Client: The target is a ParB/Sulfiredoxin domain-containing protein from unclassified Kyanoviridae. Its site combines helices and loops with a few strand residues, and the binder is an antibody Fv.

Target sequence: MMKILDKVTWINPNLCDPPHKVTHLEKFLELCDMFYTIGWDISKPPLLGYPIYKKIQLISGSHRWAAAVRANIKIPVIIYSYEQIYEIWGSDTWLLILDTAKNIKYN

Starting design: VH: EVQLLESGGGLVQPGGSLRLSCAVSGITGSNFPVNWVRQAPGKGLEWIGIIMANGETEYATWAKGRFTISRDNSKNTVYLQMNSLRAEDTAVYYCARLDAGFLRIFGLDLWGQGTLVTVSS VL: DIQMTQSPSSVSASVGDRVTITCQSSPSSDDLSVSWYQQKPGKAPKLLIYEASNLASGVPSRFSGSGSGTDFTLTISSLQPEDFATYYCGGFDIFDLVMTFGGGTKVEIK

Predicted complex (target, then binder):
Amino acid sequence: MMKILDKVTWINPNLCDPPHKVTHLEKFLELCDMFYTIGWDISKPPLLGYPIYKKIQLISGSHRWAAAVRANIKIPVIIYSYEQIYEIWGSDTWLLILDTAKNIKYN
Amino acid sequence: EVQLLESGGGLVQPGGSLRLSCAVSGITGSNFPVNWVRQAPGKGLEWIGIIMANGETEYATWAKGRFTISRDNSKNTVYLQMNSLRAEDTAVYYCARLDAGFLRIFGLDLWGQGTLVTVSS
Amino acid sequence: DIQMTQSPSSVSASVGDRVTITCQSSPSSDDLSVSWYQQKPGKAPKLLIYEASNLASGVPSRFSGSGSGTDFTLTISSLQPEDFATYYCGGFDIFDLVMTFGGGTKVEIK
């Protein structure tokens, strides 16, 4: 279970990048209407992301992100560290990124 | 050059148990998520469950309680423990890598050859 | 518990035909990643399309994928003899880490 005890952070969606371009206009417009009227739908899972320099790279939720930008509301995100991503997903890409991030911090 | 190879299939009686193995060979820099998928003769693909690199698991609702996925990273092997087997569990069982490159792909890009499990008296 | 409803269950087609296969997810999920697979008799499935529209490595460009909301499509623009196979969609829920396959579509020679 990836979700149960993870900390949710409510952040400005302009501090995030979406995983895809928004391609489903109807879905986007429906979300905008809902977000304008009642805000974020907390009955749905939070977004998932990881830090990349000054931003959060989202893994999914392009339409919810875009609607939140339009509606000017904060979004709930579980932000994974590079260590957590490597431990869960095991990609060599994440090991390289983790090593680079540690070296940037030095000095 | 990474390969998956299932083993442990065979004939088993109803109510019996069987453990399948998925051996990972070739050069890899890290573990990866492994799925188990089965296919009954003449039928479609049926997802059983997944084990993540860190050992966390998720299952199809129908598989919970009877099927357990585990891994031994020291042996580069993933296991599927099947209990209380029934005739409808007769299938070819595949293991498959979930490729989650840059957390964007999410496809089963590497499959084993499959191992046949037959549940019959 | 995402369901993937795939149609048609079979298609009779000739070499050179355009073939379209559809898959519908229910319920809708913002965390769904859709993939397409080809399977020939006696062989393991092969990944064709990931993330609804991206070709996997080595897959011919006559294959394409698209998707909108809950509806996803695999298209073979000009069917070749080696394309007679069974095709499956798969939906992976990124948040819950669960997957579901569609029922499959058998593409047969007419």

Consultant: Every structure and outcome here comes from computation rather than experiment. Numbering is sequential along each chain, and each variant is built on and compared with the reference, the best design so far.

Client: Take heavy-chain A to S at position 100 with light-chain F to Y at position 95. Is this variant predicted to bind worse?

Consultant: Yes, worse, so the reference stays. The alanine lay against target W89, and the phenylalanine against target K3, P45, P46 and L48. The variant cannot be placed reliably, leaving the cause open.

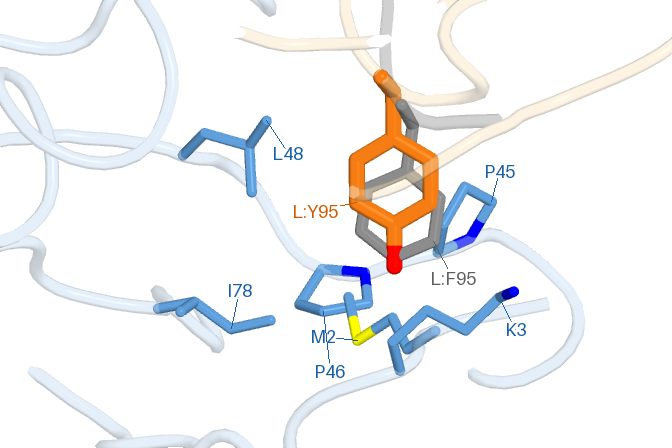
Light-chain F to Y at position 95 near target K3, P45, P46 and L48, with the old side chain gray, the new orange and target residues blue. In every panel, a dashed line is a polar contact in that particular model; the text counts only contacts that most of the models share.

Client: Does heavy-chain M to W at position 52 strengthen the modelled hold?

Consultant: No, predicted binding gets much weaker. Methionine fitted against target I88 and W89. No dependable arrangement emerges with tryptophan, whose rigid rings may not fit there.

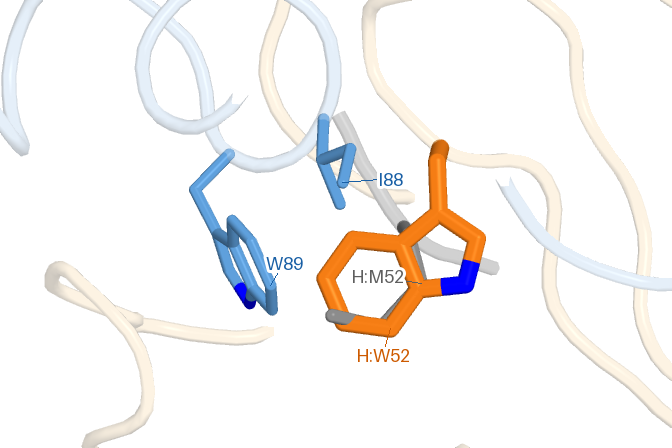
Heavy-chain M to W at position 52 beside target I88 and W89.

Client: Is complex formation favoured or disfavoured by heavy-chain I to F at position 105, with light-chain F to Y at position 95 and L to R at position 97?

Consultant: Favoured, in the prediction, and this becomes the reference. Light-chain Y95 still covers target P45, P46 and L48, adding hydrogen bonds to target S60, R64 and the P46 backbone. Light-chain R97 gives up leucine's packing on target M2 and W89, while heavy-chain position 105 has no lasting contact either way. The new hydroxyl plausibly helps, but its effect is not isolated.

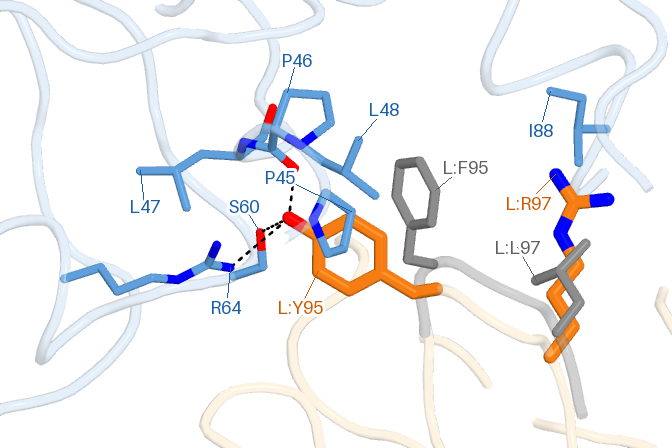
Light-chain F to Y at position 95 and L to R at position 97, with target P46, S60, R64 and I88.

Client: Heavy-chain G to R at position 29 with light-chain R to M at position 97 would impair predicted recognition. True?

Consultant: True, so both are dropped. Heavy-chain position 29 only grazes target D92, before and after. The methionine reaches target W89, but light-chain Y95 loses its hydrogen bond to target S60. These mixed changes offer no clear explanation.

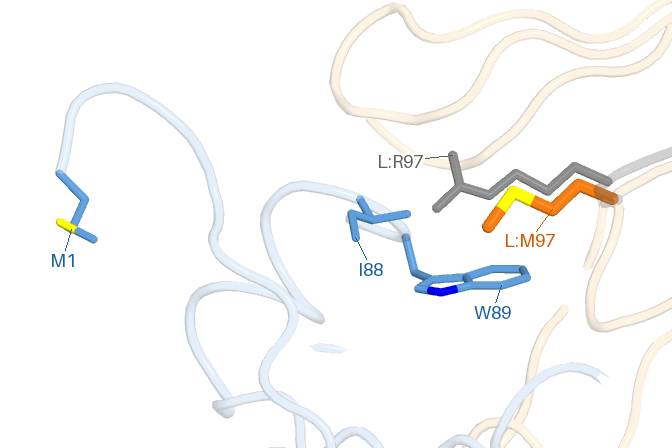
Light-chain R to M at position 97 near target M1, I88 and W89.

Client: Is the variant with heavy-chain M to V at position 52 and E to M at position 58 expected to bind worse?

Consultant: Yes, far worse, with no trustworthy placement. Heavy-chain E58 only brushed target M1, so the likelier cause is that valine lacks methionine's reach toward target I88 and W89.

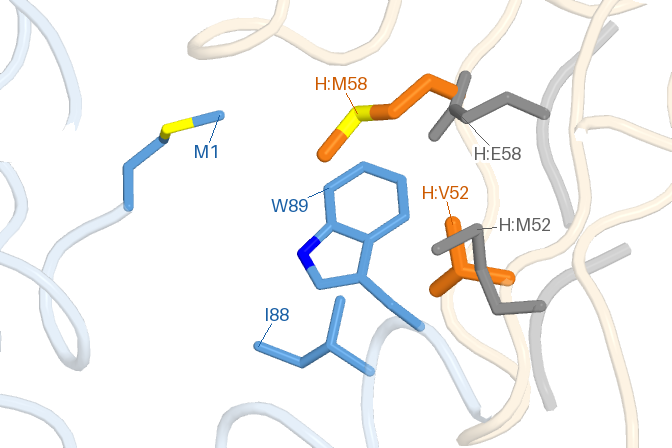
Heavy-chain M to V at position 52 and E to M at position 58, with target M1, I88 and W89.

Client: Do heavy-chain P to I at position 33 and light-chain F to I at position 92 strengthen predicted binding?

Consultant: No, it weakens greatly. Both original rings rested on target W89. Branched replacements may cradle it poorly, though the variant's geometry is uncertain.

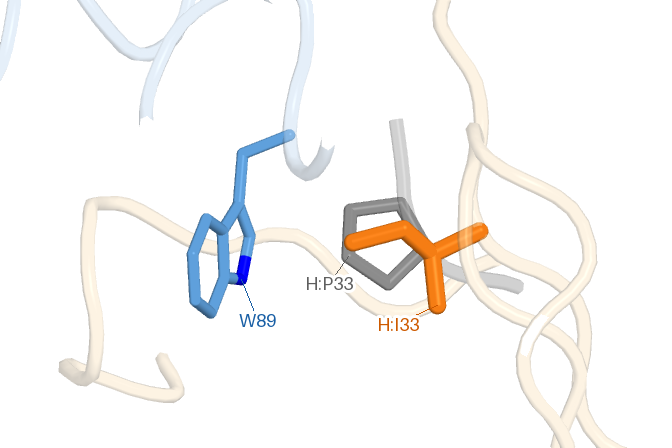
Heavy-chain P to I at position 33 beside target W89.

Client: Do heavy-chain F to G at position 32 and light-chain D to Y at position 96 favour or disfavour the complex?

Consultant: They are predicted to favour it, and both enter the reference. Aspartate hardly reached target M1, whereas tyrosine lies against target P45, a typical aromatic pairing with proline. Heavy-chain position 32 stays marginal, and light-chain D30 gains a salt bridge to target R64. Either edit could be responsible.

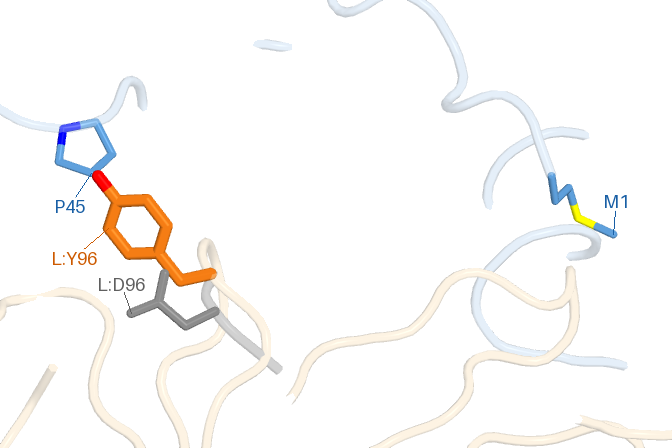
Light-chain D to Y at position 96 near target M1 and P45.

Client: Heavy-chain E to D at position 56, L to F at position 98 and L to V at position 103 would impair recognition. True?

Consultant: Not true; predicted recognition stays about steady, and the reference stands. Position 56 loses target K3, and position 98 still skims target W89. Valine keeps target Y50, T93 and I97 but loses I59, I85 and W89. New polar contacts elsewhere, with target S91 and D92, may compensate.

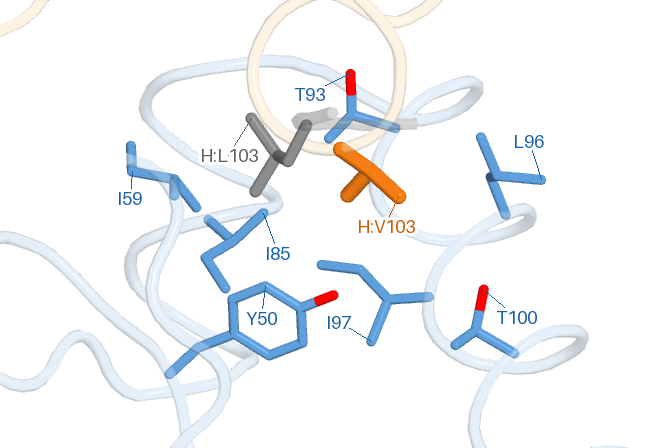
Heavy-chain L to V at position 103 among target Y50, I59, T93 and I97.

Client: Should we expect worse binding from heavy-chain N to V at position 54 with light-chain Y to R at position 96?

Consultant: Yes, much worse. Valine preserves the packing on target E87 and I88 and the backbone bond to E87, but arginine abandons target P45. That loss may contribute, although the edits cannot be separated.

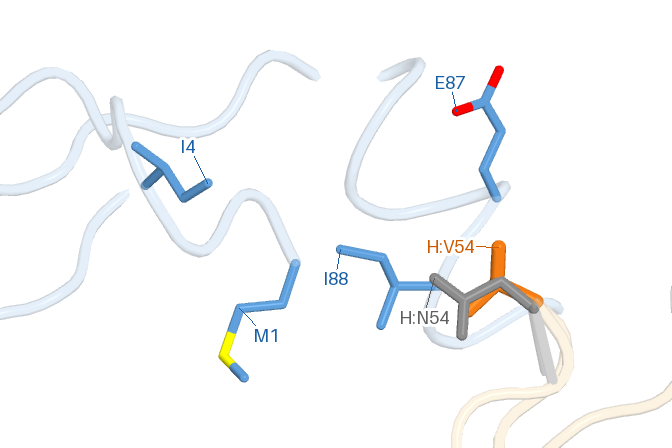
Heavy-chain N to V at position 54 beside target E87 and I88.

Client: Does heavy-chain P to T at position 33 with light-chain F to I at position 92 tighten the hold?

Consultant: No, the modelled hold weakens. Threonine hydrogen-bonds to the backbone of target W89, but both edited positions and heavy-chain F106 stop packing against that residue. Polar bonds seem a poor substitute for enclosing its rings.

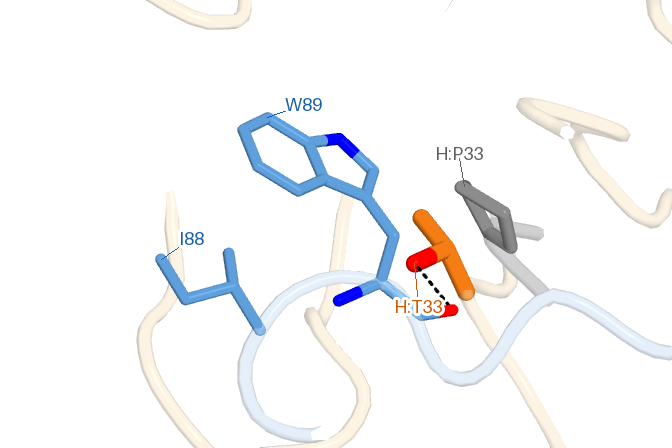
Heavy-chain P to T at position 33 near target I88 and W89.

Client: Is complex formation favoured or disfavoured by heavy-chain A to S at position 100 alone?

Consultant: Favoured, as computed, and the edit is kept. Serine retains alanine's contact with target W89 and adds a hydrogen bond to target T93, probably because it supplies a hydroxyl with little extra bulk. Its earlier setback came with another edit and a different reference.

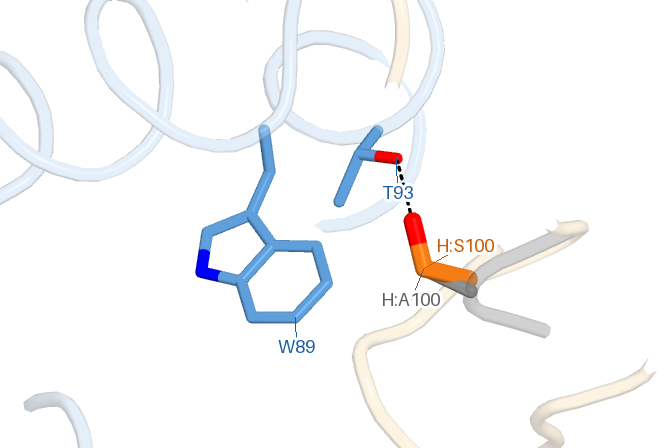
Heavy-chain A to S at position 100 with target W89 and T93.

Client: Heavy-chain N to G at position 31 and F to G at position 102 would impair recognition. True?

Consultant: Not true; predicted recognition improves, giving a new reference. Position 31 still just brushes target G90, while position 102 loses its packing on target L96 and its backbone bond to target Y50. Meanwhile heavy-chain L98 settles against target W89, and heavy-chain S30 bonds to target S91. Glycine's flexibility may let the loops seat better.

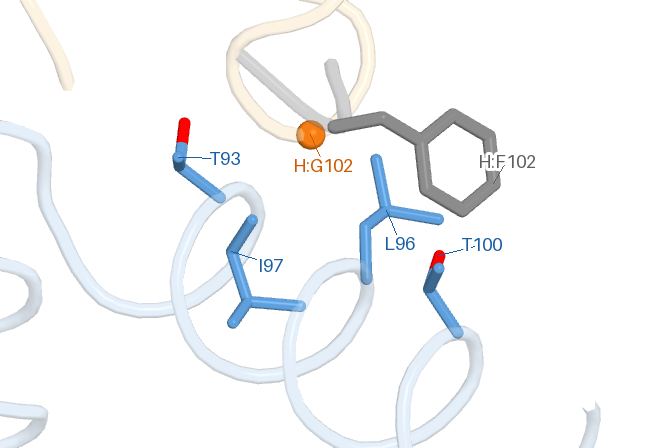
Heavy-chain F to G at position 102 near target T93, L96 and I97.

Client: Consider heavy-chain L to Y at position 103, with light-chain E to T at position 51 and Y to I at position 96. Is predicted binding worse?

Consultant: Yes, far worse. The new tyrosine hydrogen-bonds to target W89 but sheds leucine's contacts with target I85, T93 and I97. Light-chain positions 51 and 96 lose target H20 and P45, respectively. Any of these losses could matter.

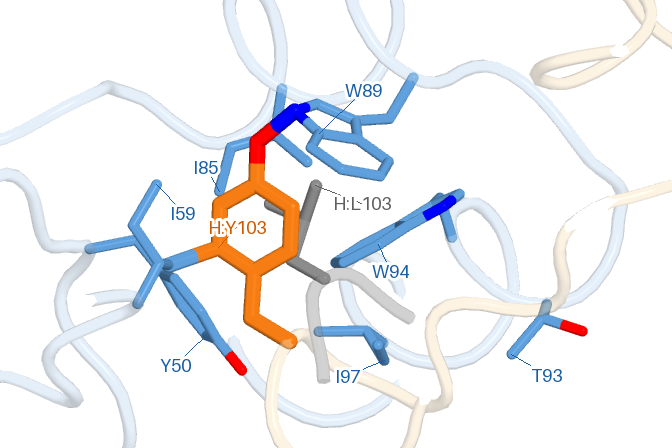
Heavy-chain L to Y at position 103 among target Y50, I59, I85 and W89.

Client: Do light-chain D to R at position 30 and F to A at position 92 strengthen the grip?

Consultant: No, the computed grip is much weaker. Aspartate formed salt bridges with target K27 and R64, and phenylalanine leaned on target W89; neither replacement keeps a stable contact. Repulsion between positive charges and lost aromatic packing are both plausible causes.

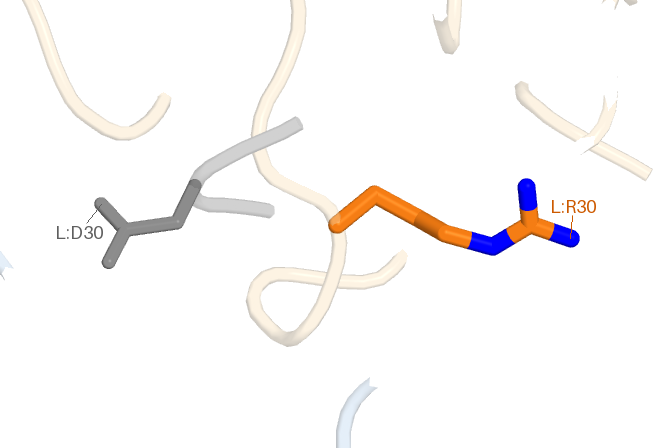
Light-chain D to R at position 30, with the old binder laid onto the new pose and no target residue near enough to draw.

Client: Does heavy-chain L to Y at position 98 favour or disfavour the complex?

Consultant: It strongly disfavours the modelled complex. Both this position and heavy-chain S100 lose their packing on target W89. Phenylalanine was tolerated here alongside other edits, so the hydroxyl or the since-altered loop may matter more than ring size.

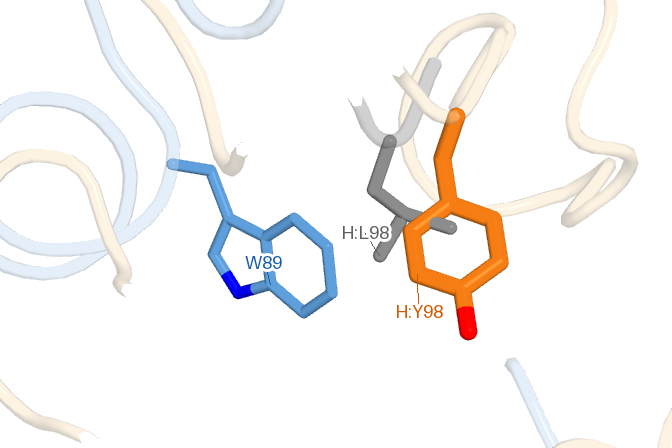
Heavy-chain L to Y at position 98 with target W89.

Client: Heavy-chain N to I at position 54 and L to R at position 98 would impair recognition. True?

Consultant: True, predicted recognition suffers. Isoleucine keeps the contacts with target E87 and I88. Arginine stays on target W89 and bonds to target T93, but heavy-chain S100 loses both, suggesting that arginine displaces it. Heavy-chain D99 also approaches the like-charged target D92.

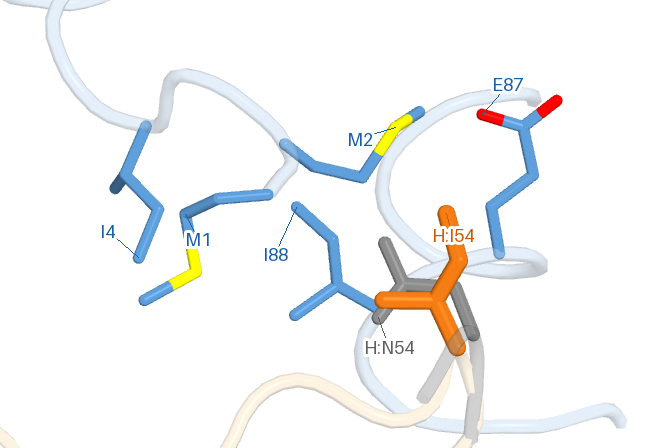
Heavy-chain N to I at position 54 beside target E87 and I88.

Client: Is the variant with light-chain S to G at position 29 and D to N at position 30 predicted to bind worse?

Consultant: No, about equally, so the reference stays. Position 29 remains marginal, while asparagine loses aspartate's salt bridges and hydrogen bonds around target K27, G61, H63 and R64. Light-chain I94 gains packing on target L48 and W89, which may compensate. That polar network is apparently dispensable here.

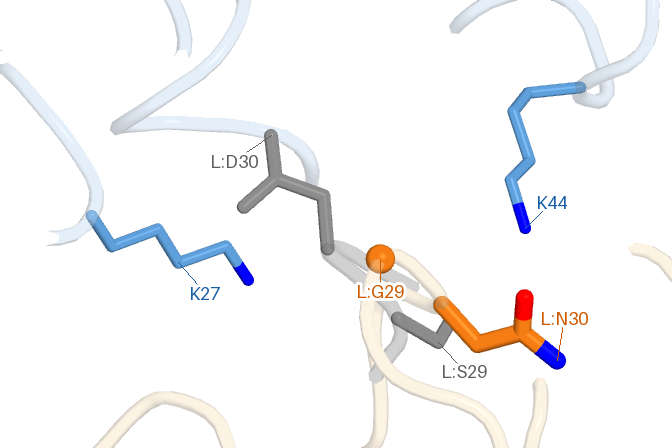
Light-chain D to N at position 30 and S to G at position 29 near target K27 and K44, with the old binder laid onto the new pose.

Client: Which design is best overall?

Consultant: The one carrying heavy-chain G31, G32, S100, G102 and F105 with light-chain Y95, Y96 and R97. It is predicted to bind far better than the start, with a confidently modelled interface.

Final design: VH: EVQLLESGGGLVQPGGSLRLSCAVSGITGSGGPVNWVRQAPGKGLEWIGIIMANGETEYATWAKGRFTISRDNSKNTVYLQMNSLRAEDTAVYYCARLDSGGLRFFGLDLWGQGTLVTVSS VL: DIQMTQSPSSVSASVGDRVTITCQSSPSSDDLSVSWYQQKPGKAPKLLIYEASNLASGVPSRFSGSGSGTDFTLTISSLQPEDFATYYCGGFDIYYRVMTFGGGTKVEIK

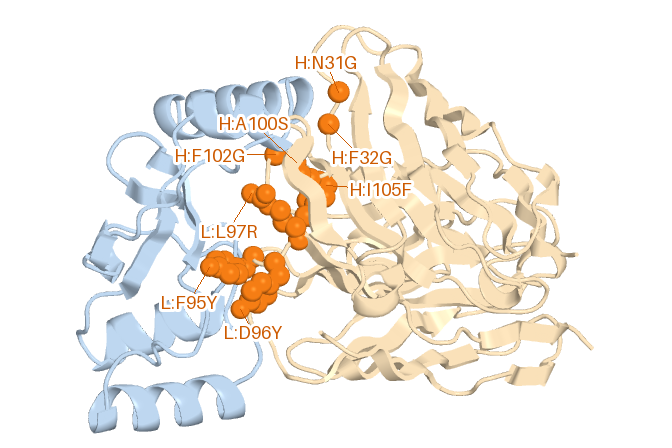
The whole final complex, with the target pale blue, the binder pale orange and side chains that differ from the start as orange spheres.

Client: What does this target want from a binder?

Consultant: The predictions favour a close, mostly nonpolar enclosure of target W89, built from heavy-chain P33, M52, L98, L103 and F106 plus light-chain F92. Beside it, they favour a small hydroxyl at heavy-chain position 100 for target T93, while heavy-chain A53 and N54 make backbone bonds to target I88 and E87.

Combined edits also point to tyrosines at light-chain positions 95 and 96 around target P45, and glycines at heavy-chain positions 31, 32 and 102. Light-chain position 30, near target K27 and R64, can be acidic or neutral.

The predictions argue against resizing heavy-chain M52, putting tyrosine at heavy-chain position 98 or shrinking light-chain F92. Arginine at heavy-chain position 98 or light-chain positions 30 and 96 also looks risky. Of these warnings, only heavy-chain W52 and Y98 rest on single edits.